Designing a Three-Helix Minibinder Against DhaS

What does the binder cover? It lies over a mostly helical surface with a greasy, partly aromatic center of valine, isoleucine, phenylalanine, tryptophan and tyrosine side chains. Acidic and polar groups surround that center, and nearby loops complete the site. The target is DhaS, a transcriptional activator of dihydroxyacetone kinase genes.

Target sequence: MSNSIITKKALAKSLKKLMNSIPLNKISVKEIVNNCGLNRQTFYYHFQDIYNLLEWIYETEAVESISQYRSYNTWTDGFQKIFNYIESNRRFCMNTLNSLGKNHLDSYLYTVTYDLIIGVVNEVSQNMRATEDNKKFIANFYTLAFTGLVIQWMNGGMKEDSHKIIEKLSELVEGNFMRALERYEKDA
Starting binder sequence: DDDDEDAEFERVLERLAERAGGDDAEPAVLFAAMIAILLSGDPDRERRFLRLAARLVRRIRRRRR

Here is the predicted structure of the unmutated complex.
Amino acid sequence: MSNSIITKKALAKSLKKLMNSIPLNKISVKEIVNNCGLNRQTFYYHFQDIYNLLEWIYETEAVESISQYRSYNTWTDGFQKIFNYIESNRRFCMNTLNSLGKNHLDSYLYTVTYDLIIGVVNEVSQNMRATEDNKKFIANFYTLAFTGLVIQWMNGGMKEDSHKIIEKLSELVEGNFMRALERYEKDA
Amino acid sequence: DDDDEDAEFERVLERLAERAGGDDAEPAVLFAAMIAILLSGDPDRERRFLRLAARLVRRIRRRRR
């Protein structure tokens, strides 16, 4: 177990390092294994191809991200940590975004965001008679909206301060709340 | 029954606010309240939840000055 995981992590670190300067579609298995002192046979024992290794990287980092967010922060703090992941891995994530492996970045963003939001949904609804389908629908809606904003921010070159994006999201939530309150007060 | 539901909703919001603390308390309450409103499916429940959440937000803002 630990030996197999150590090997997978070595291959992952090698690929991430190469992706800082080489487009994913130009990276070979030979380059990956040479960069970490392994061989092609060891690579194929663990992974079918480079995209399978890329998938493993994002799945592993999603689990790690979720574990960190278990300290039970607010939704704004959770979203900030997602932005921080992208910023800390800027070249790796941008390389992925511009490659045939984009769906693995999409899956990372969806998985981490959905976990955050469904947690809030479950806590607020624990004494409500809400259906599981409705809970999942709401969580999915916000997840798609937020991940779309992150992708758009990345495509724009990550220029805007992520704290400001989250402030805008908080203002939208407050504005929707105030409009709802005003409407019911008028109709009463 | 409605009184029990309102008390539980308010308790959940207060717990979320306490856990978040400081500048994060208000965003936590507002997001949770909007989720609960979307899940409620009933205009009377929505109105009650909005009023309870607004009251807590005003209390939070008063503490921050």

How does the starting binder meet this surface? It has three helices. Phe31, on helix 2, sits among target residues Trp75, Val120, Tyr142 and Val173, while Ile35 and Leu39 extend the greasy contact along the same helix. Helix 1 reaches Glu123, Val124 and Asn127. Helix 3 meets Phe177 and Tyr184, and its Arg61 forms a salt bridge with target Glu174. Every structure and every outcome here is computed; nothing has been measured in a laboratory.

Each candidate below is compared with the parent, meaning the best design so far.

1. What happens when helix 2 takes two charges, through the substitutions phenylalanine 31 to aspartate and alanine 36 to lysine? In the parent, Phe31 fills the pocket formed by target Trp75, Val120, Tyr142 and Val173, and Ala36 only grazes Val124 and Met128.
Prediction: The candidate is predicted to diminish binding by a large margin, so the parent stays. The model finds no dependable placement, leaving the new contacts unreadable. A likely reason is that charged groups suit this greasy surface poorly, though the pair cannot be separated.

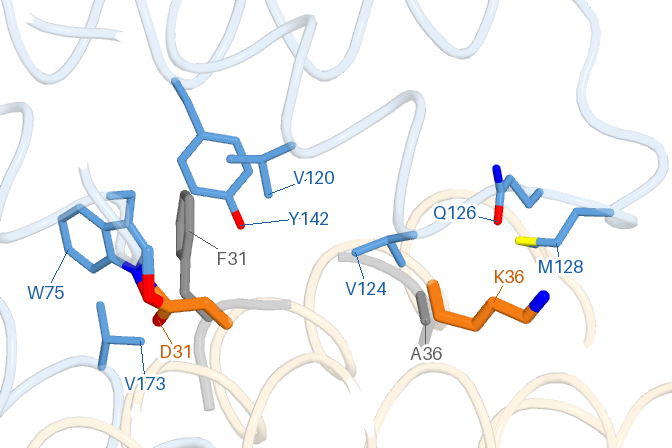
Close-up of phenylalanine 31 to aspartate and alanine 36 to lysine, old side chains gray, new ones orange and target residues blue, including Trp75, Val120, Tyr142 and Val173. Throughout, dashed lines are the polar contacts of just the one model drawn; some don't hold up in repeat predictions, and the text doesn't count them.

2. Can the charge near the end of helix 3 be reversed? The substitution is arginine 61 to aspartate. Arg61 forms a salt bridge with target Glu174.
Prediction: Predicted affinity falls steeply, and the parent is unchanged. No reliable pose emerges for Asp61. The inference is simple: a negative side chain gives up the attraction to Glu174 and would face a like charge instead.

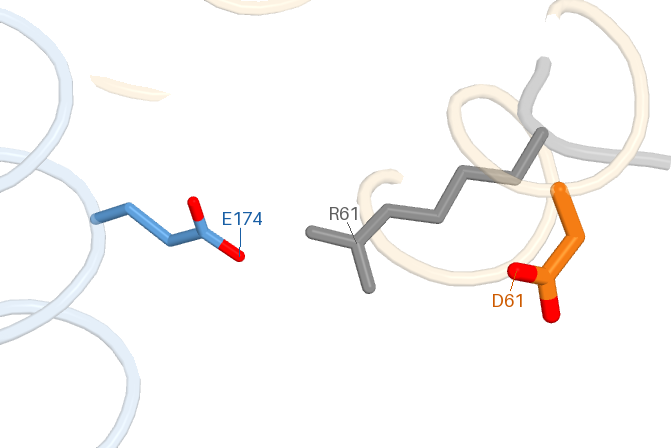
Close-up of arginine 61 to aspartate, laid onto the earlier design's pose, with target Glu174 drawn.

3. Does one extra carbon matter at a position away from the target? The substitution is aspartate 44 to glutamate, at the start of helix 3. Asp44 has no lasting contact with the target, and the charge is the same in both residues.
Prediction: This candidate is predicted to diminish binding, and the parent stays in place. Glu44 makes no lasting contact either. Elsewhere, binder Phe9 gains contact with Val124 and Val12 with Glu123, so the contacts do not explain the drop.

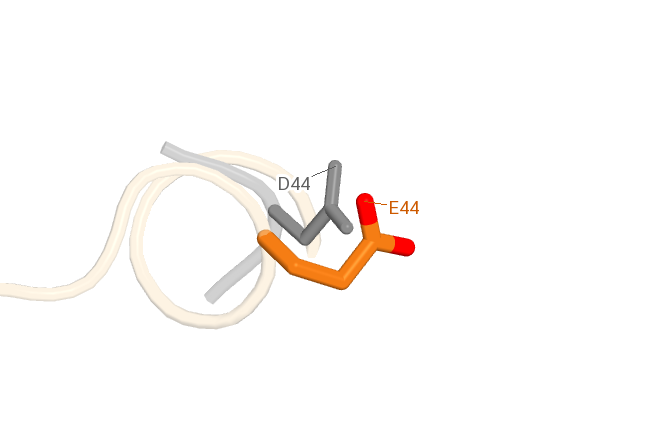
Close-up of aspartate 44 to glutamate, with no target residue close enough to be drawn.

4. Could a large aromatic ring replace the charge opposite Glu174? The substitution is arginine 61 to tryptophan, which again removes the parent's salt bridge.
Prediction: Predicted affinity falls, though less severely than with aspartate at this position. The parent is kept. The pose is too uncertain to show what Trp61 touches. Losing the positive charge beside Glu174 is the probable cause, and tryptophan at least adds no negative charge of its own.

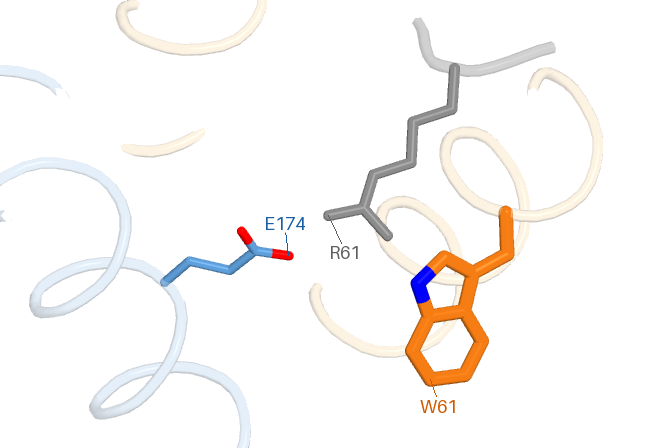
Close-up of arginine 61 to tryptophan, laid onto the earlier design's pose, with target Glu174 drawn.

5. Is there room for a bulkier greasy side chain on helix 3? The substitution is alanine 54 to valine. Ala54 rests against target Phe177.
Prediction: The change is predicted to diminish binding, and the parent remains. Val54 keeps Phe177 and adds Leu181, yet binder Val12 and Ala32 both lose Val124. Perhaps the added bulk disturbs the fit elsewhere, so that a local gain does not pay for itself.

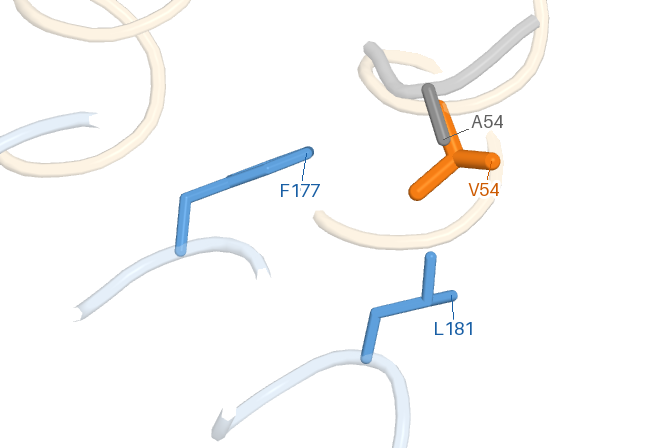
Close-up of alanine 54 to valine, with target Phe177 and Leu181 drawn.

6. How much do two polar contacts at the edges contribute? The substitutions are arginine 19 to glutamine, on helix 1, and glutamate 46 to threonine, on helix 3. Arg19 forms a salt bridge with target Glu123; Glu46 hydrogen-bonds to Tyr184 and lies against it.
Prediction: Predicted affinity holds about level, and neither substitution is carried forward. Gln19 merely brushes Asn73, while Thr46 still rests on Tyr184 without the hydrogen bond. Ala32 also loses Val124. These edge interactions may add little in the model, or opposing effects may cancel.

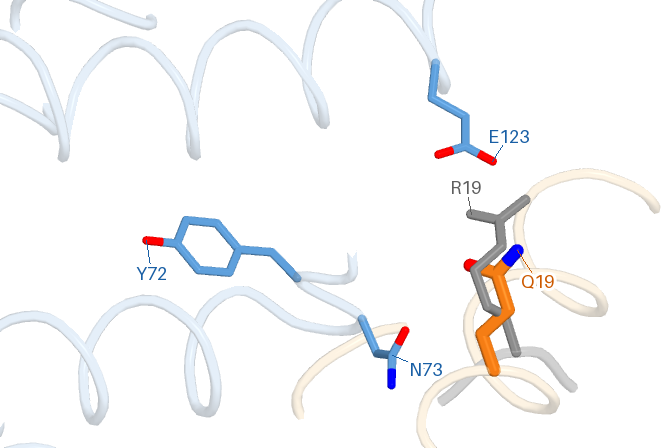
Close-up of arginine 19 to glutamine, with target Tyr72, Asn73 and Glu123 drawn.

7. Does the proline early in helix 2 need to be a proline? The substitutions are proline 27 to alanine and serine 40 to glutamate, the latter in the loop after helix 2. Pro27 hydrogen-bonds to target Trp75 through its backbone, and Ser40 lightly touches Met128.
Prediction: The pair is predicted to leave binding much as it was, so the parent does not change. Ala27 keeps the bond to Trp75, as a backbone interaction can when only the side chain changes. Glu40 still has only a light touch on Met128, and Ala32 loses Val124.

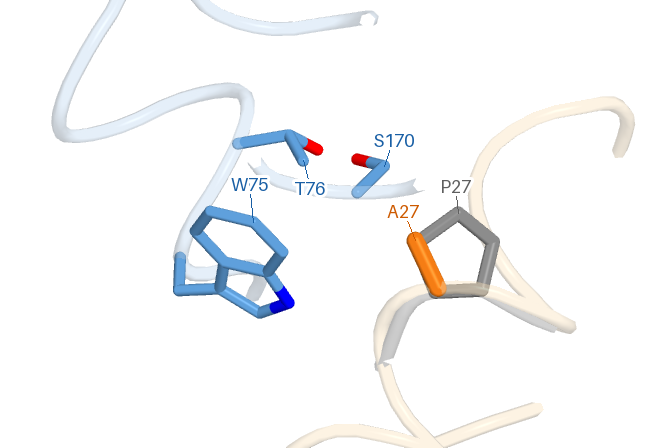
Close-up of proline 27 to alanine, with target Trp75, Thr76 and Ser170 drawn.

8. Will the central pocket accept an aromatic ring carrying a hydroxyl? The substitutions are phenylalanine 31 to tyrosine and arginine 51 to valine, on helix 3. Phe31 meets Trp75, Val120, Tyr142 and Val173; Arg51 only skims Leu181 and Ala188.
Prediction: A large fall in predicted affinity follows, and the parent stays. The model commits to no clear pose for either new side chain. The extra polar group may be unwelcome among greasy neighbors, but valine 51 changes at the same time and could share the blame.

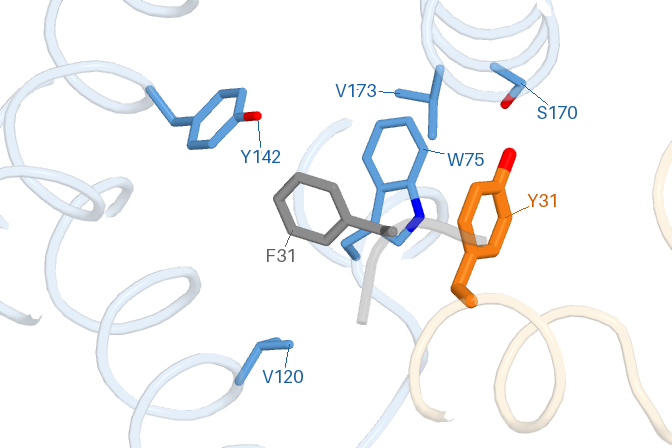
Close-up of phenylalanine 31 to tyrosine, laid onto the earlier design's pose, with target Trp75, Val120, Tyr142, Ser170 and Val173 drawn.

9. What if two acidic side chains are replaced together? The substitutions are aspartate 24 to asparagine, at the start of helix 2, and glutamate 46 to arginine, on helix 3. Asp24 sits loosely near target Thr74 and Thr76; Glu46 hydrogen-bonds to Tyr184 and lies against it.
Prediction: The candidate is predicted to boost binding, and with both substitutions it becomes the parent. Asn24 now rests on Thr74, and Arg46 stays against Tyr184 without the hydrogen bond. Val12 gains Glu123 and Ala36 gains Val124. Neutral asparagine may suit a surface that includes nearby Asp77, but the two effects cannot be told apart.

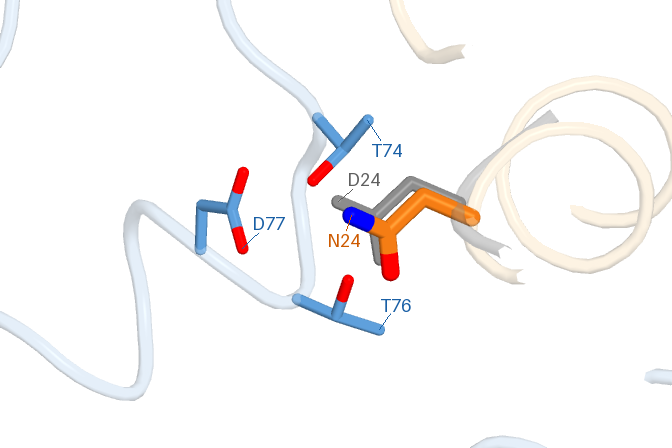
Close-up of aspartate 24 to asparagine, with target Thr74, Thr76 and Asp77 drawn.

10. Do changes in the loops and at the chain's start register at all? The substitutions are aspartate 1 to serine and glycine 41 to proline. Neither old residue keeps a lasting contact with the target.
Prediction: Predicted affinity barely moves, and the parent is retained. Ser1 and Pro41 stay clear of the target too. Binder Ala33 gains Phe177 while Ala36 loses Val124. With no direct contact at either site, a small effect is unsurprising.

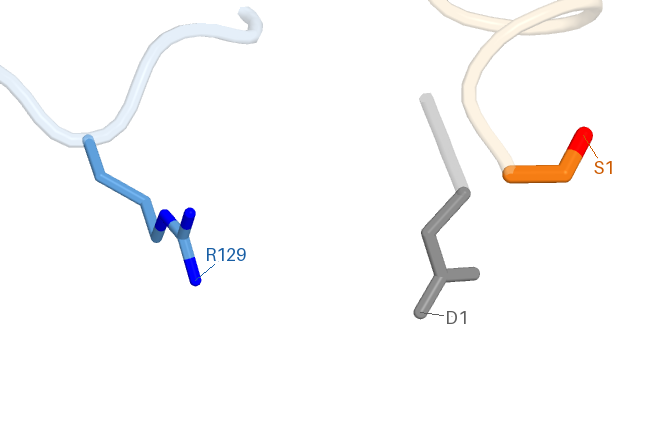
Close-up of aspartate 1 to serine, with target Arg129 drawn.

11. Can a polar side chain work within the greasy face of helix 2? The substitution is leucine 38 to glutamine. In the current parent, Leu38 rests against target Tyr142.
Prediction: Predicted affinity rises by a large margin, and glutamine 38 joins the parent. Gln38 still lies against Tyr142 and now hydrogen-bonds to it as well. Since this is the only substitution, the gain belongs to it. Tyrosine offers both a ring and a polar hydroxyl, and glutamine plausibly satisfies both.

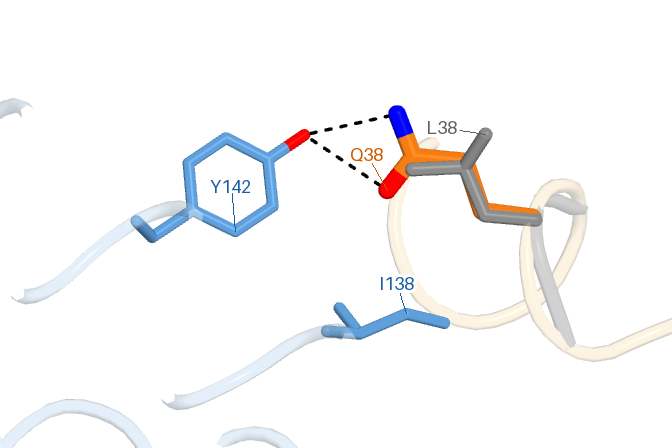
Close-up of leucine 38 to glutamine, with target Ile138 and Tyr142 drawn.

12. Would a positive charge fare differently in the central pocket? The substitutions are leucine 16 to histidine, on helix 1, and phenylalanine 31 to arginine. Leu16 lies against target Glu123, and Phe31 now meets Trp75, Val120, Tyr142 and Phe146.
Prediction: The pair is predicted to diminish binding greatly, leaving the parent as it was. No trustworthy pose is available for His16 or Arg31. A charged side chain in a largely greasy, aromatic pocket is the likelier problem, although histidine 16 may contribute.

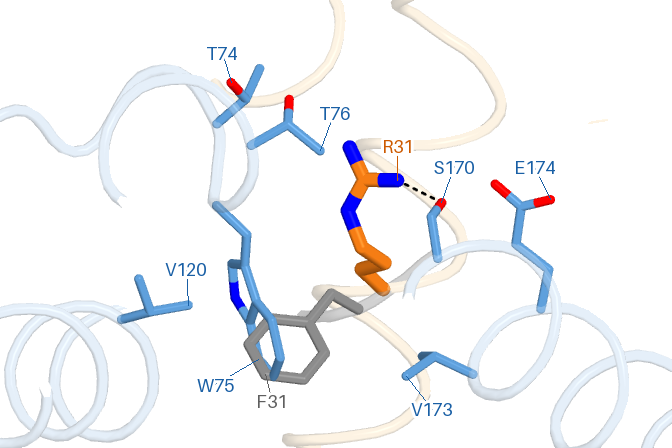
Close-up of phenylalanine 31 to arginine, with target Thr74, Trp75, Thr76, Val120, Ser170, Val173 and Glu174 drawn.

13. Can substitutions at the margins alter the result? They are serine 40 to glutamate, in the loop after helix 2, and arginine 65 to glutamine, at the chain's end. Ser40 touches Met128 only lightly, and Arg65 has no lasting contact.
Prediction: Binding is predicted to improve, and both substitutions enter the parent. Yet Glu40 touches Met128 no more firmly, and Gln65 remains free of the target. The contacts therefore offer no explanation, and the gain cannot be assigned to either change.

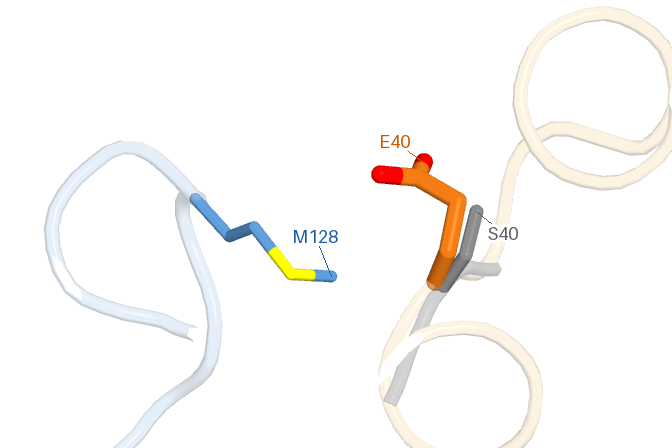
Close-up of serine 40 to glutamate, with target Met128 drawn.

14. Is a greasy side chain useful midway along helix 3? The substitution is arginine 51 to leucine. In the current parent, Arg51 has no lasting contact with the target.
Prediction: The model sees no real change in affinity, and the parent is kept. Leu51 comes only loosely near Leu181. So slight a contact would be expected to add little.

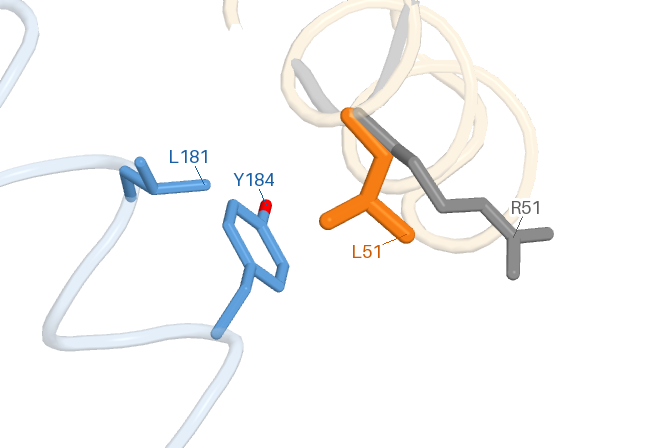
Close-up of arginine 51 to leucine, with target Leu181 and Tyr184 drawn.

15. What does the hydrogen bond near the start of helix 1 contribute? The substitutions are glutamate 8 to alanine and, once more, arginine 51 to leucine. Glu8 hydrogen-bonds to target Asn127 and lies against it; Arg51 has no lasting contact.
Prediction: Predicted affinity stays about where it was, so the parent stands. Ala8 still lies against Asn127 without the bond, Leu51 again only nears Leu181, and Ala36 gains Met128. As leucine 51 alone also changes little, the Glu8 bond appears to matter little in this setting.

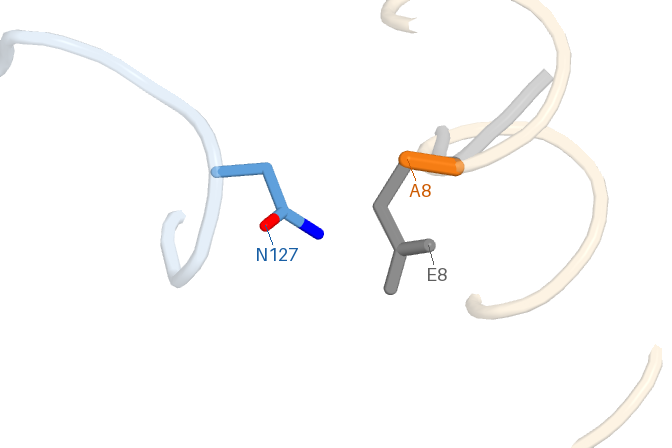
Close-up of glutamate 8 to alanine, with target Asn127 drawn.

16. Does a hydroxyl matter on the ring that meets Met128? The substitutions are aspartate 23 to proline, in the loop before helix 2, and phenylalanine 49 to tyrosine, on helix 3. Asp23 has no lasting contact, while Phe49 lies against Met128.
Prediction: The pair is predicted to be roughly neutral, and the parent does not change. Tyr49 keeps Met128, and Pro23 touches nothing steadily. Phe31 trades Phe146 for Ile117, while Val12 and Ala32 lose Val124. Tyrosine retains the aromatic ring, which may be why Met128 still accepts it.

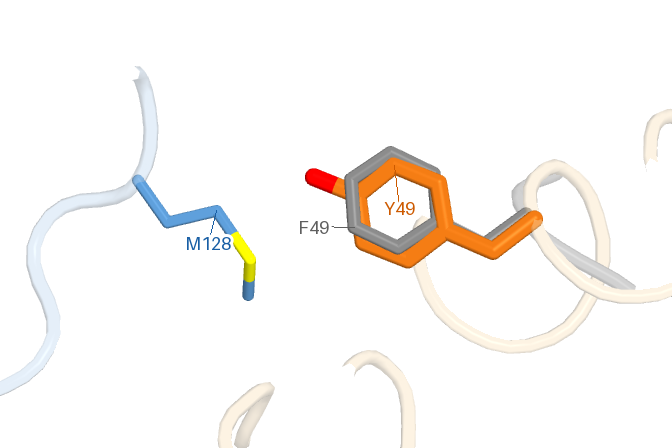
Close-up of phenylalanine 49 to tyrosine, with target Met128 drawn.

17. Can helix 3 carry more bulk at two places? The substitutions are arginine 47 to tyrosine and alanine 53 to leucine. Arg47 rests on target Tyr184, and Ala53 on Phe177.
Prediction: Predicted affinity drops sharply, and the parent remains. Both new side chains keep their old partners, and Ala28 gains Thr74 while Ala36 gains Met128. However, Asn24 loses its hydrogen bonds to Thr76 and Asp77, and Phe31 loses Val173. The extra size may upset the wider fit, but the culprit is not isolated.

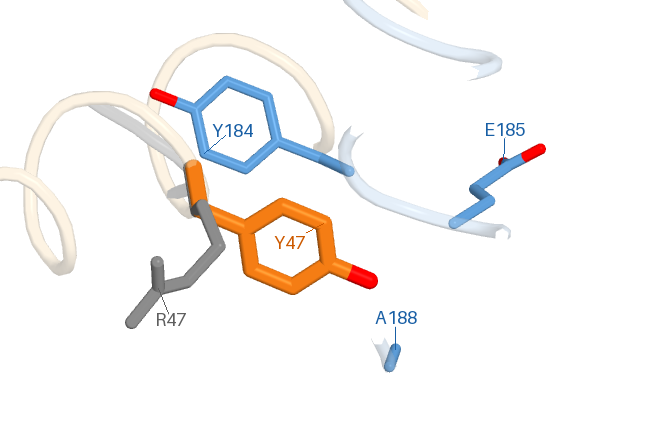
Close-up of arginine 47 to tyrosine, with target Tyr184, Glu185 and Ala188 drawn.

18. What follows from enlarging one small residue and removing a long one? The substitutions are alanine 36 to histidine, on helix 2, and arginine 61 to glycine, on helix 3. Ala36 lies against target Val124, and Arg61 holds its salt bridge with Glu174.
Prediction: The candidate is predicted to diminish binding substantially, and the parent is retained. His36 touches both Val124 and Met128, but Gly61 reaches nothing steadily. Leu39 gains Met128, whereas Phe49 loses it and Asn24 loses its bond to Thr76. The missing charge opposite Glu174 is a plausible cause, with histidine 36 a possible partner.

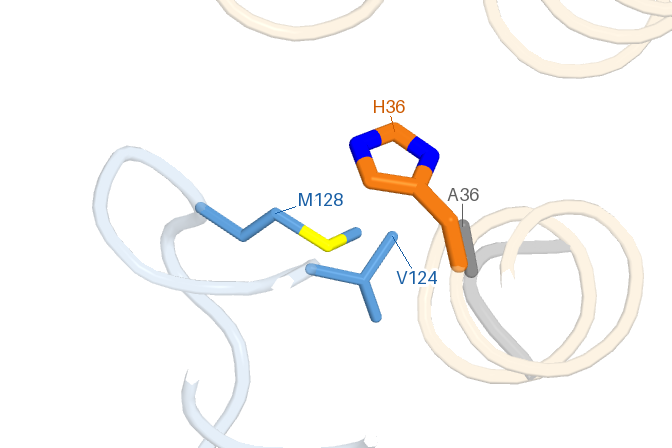
Close-up of alanine 36 to histidine, with target Val124 and Met128 drawn.

Which design stands best at the end? It is the parent carrying aspartate 24 to asparagine, leucine 38 to glutamine, serine 40 to glutamate, glutamate 46 to arginine and arginine 65 to glutamine. Its predicted affinity is far above that of the starting binder.

Final binder sequence: DDDDEDAEFERVLERLAERAGGDNAEPAVLFAAMIAIQLEGDPDRRRRFLRLAARLVRRIRRRRQ

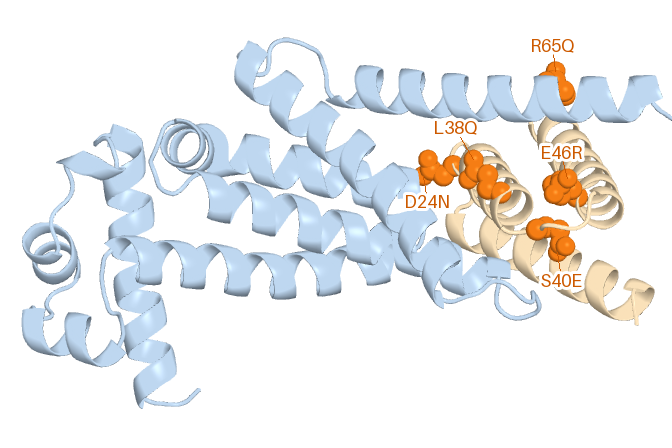
The whole final complex, target pale blue and binder pale orange, with side chains that differ from the start shown as orange spheres.

What does this target want from a binder? The predictions favor a greasy aromatic residue at position 31, facing Trp75, Val120 and Tyr142. Aspartate, tyrosine and arginine there all accompany large predicted losses, though each arrives with a second substitution. They also favor arginine at 61, opposite Glu174: aspartate and tryptophan each lower predicted affinity on their own, and glycine does so in a pair.

Where does polarity help? Glutamine at 38 has the clearest support, because it is tested alone and both touches and hydrogen-bonds to Tyr142. Asparagine at 24, which reaches Thr74, Thr76 and Asp77 in the final model, is promising but arrives together with arginine 46.

What is best avoided? The predictions disfavor charge in the central pocket, a negative side chain facing Glu174, and added bulk at Ala54. Larger residues at Ala36 and Ala53 also look risky, though only paired substitutions test them. Positions 8, 19, 49 and 51 seem more forgiving of the particular changes that leave predicted affinity level. Finally, a new contact is no guarantee of a gain, and some predicted shifts, as at 44 or with the 40 and 65 pair, have no visible cause in the contacts.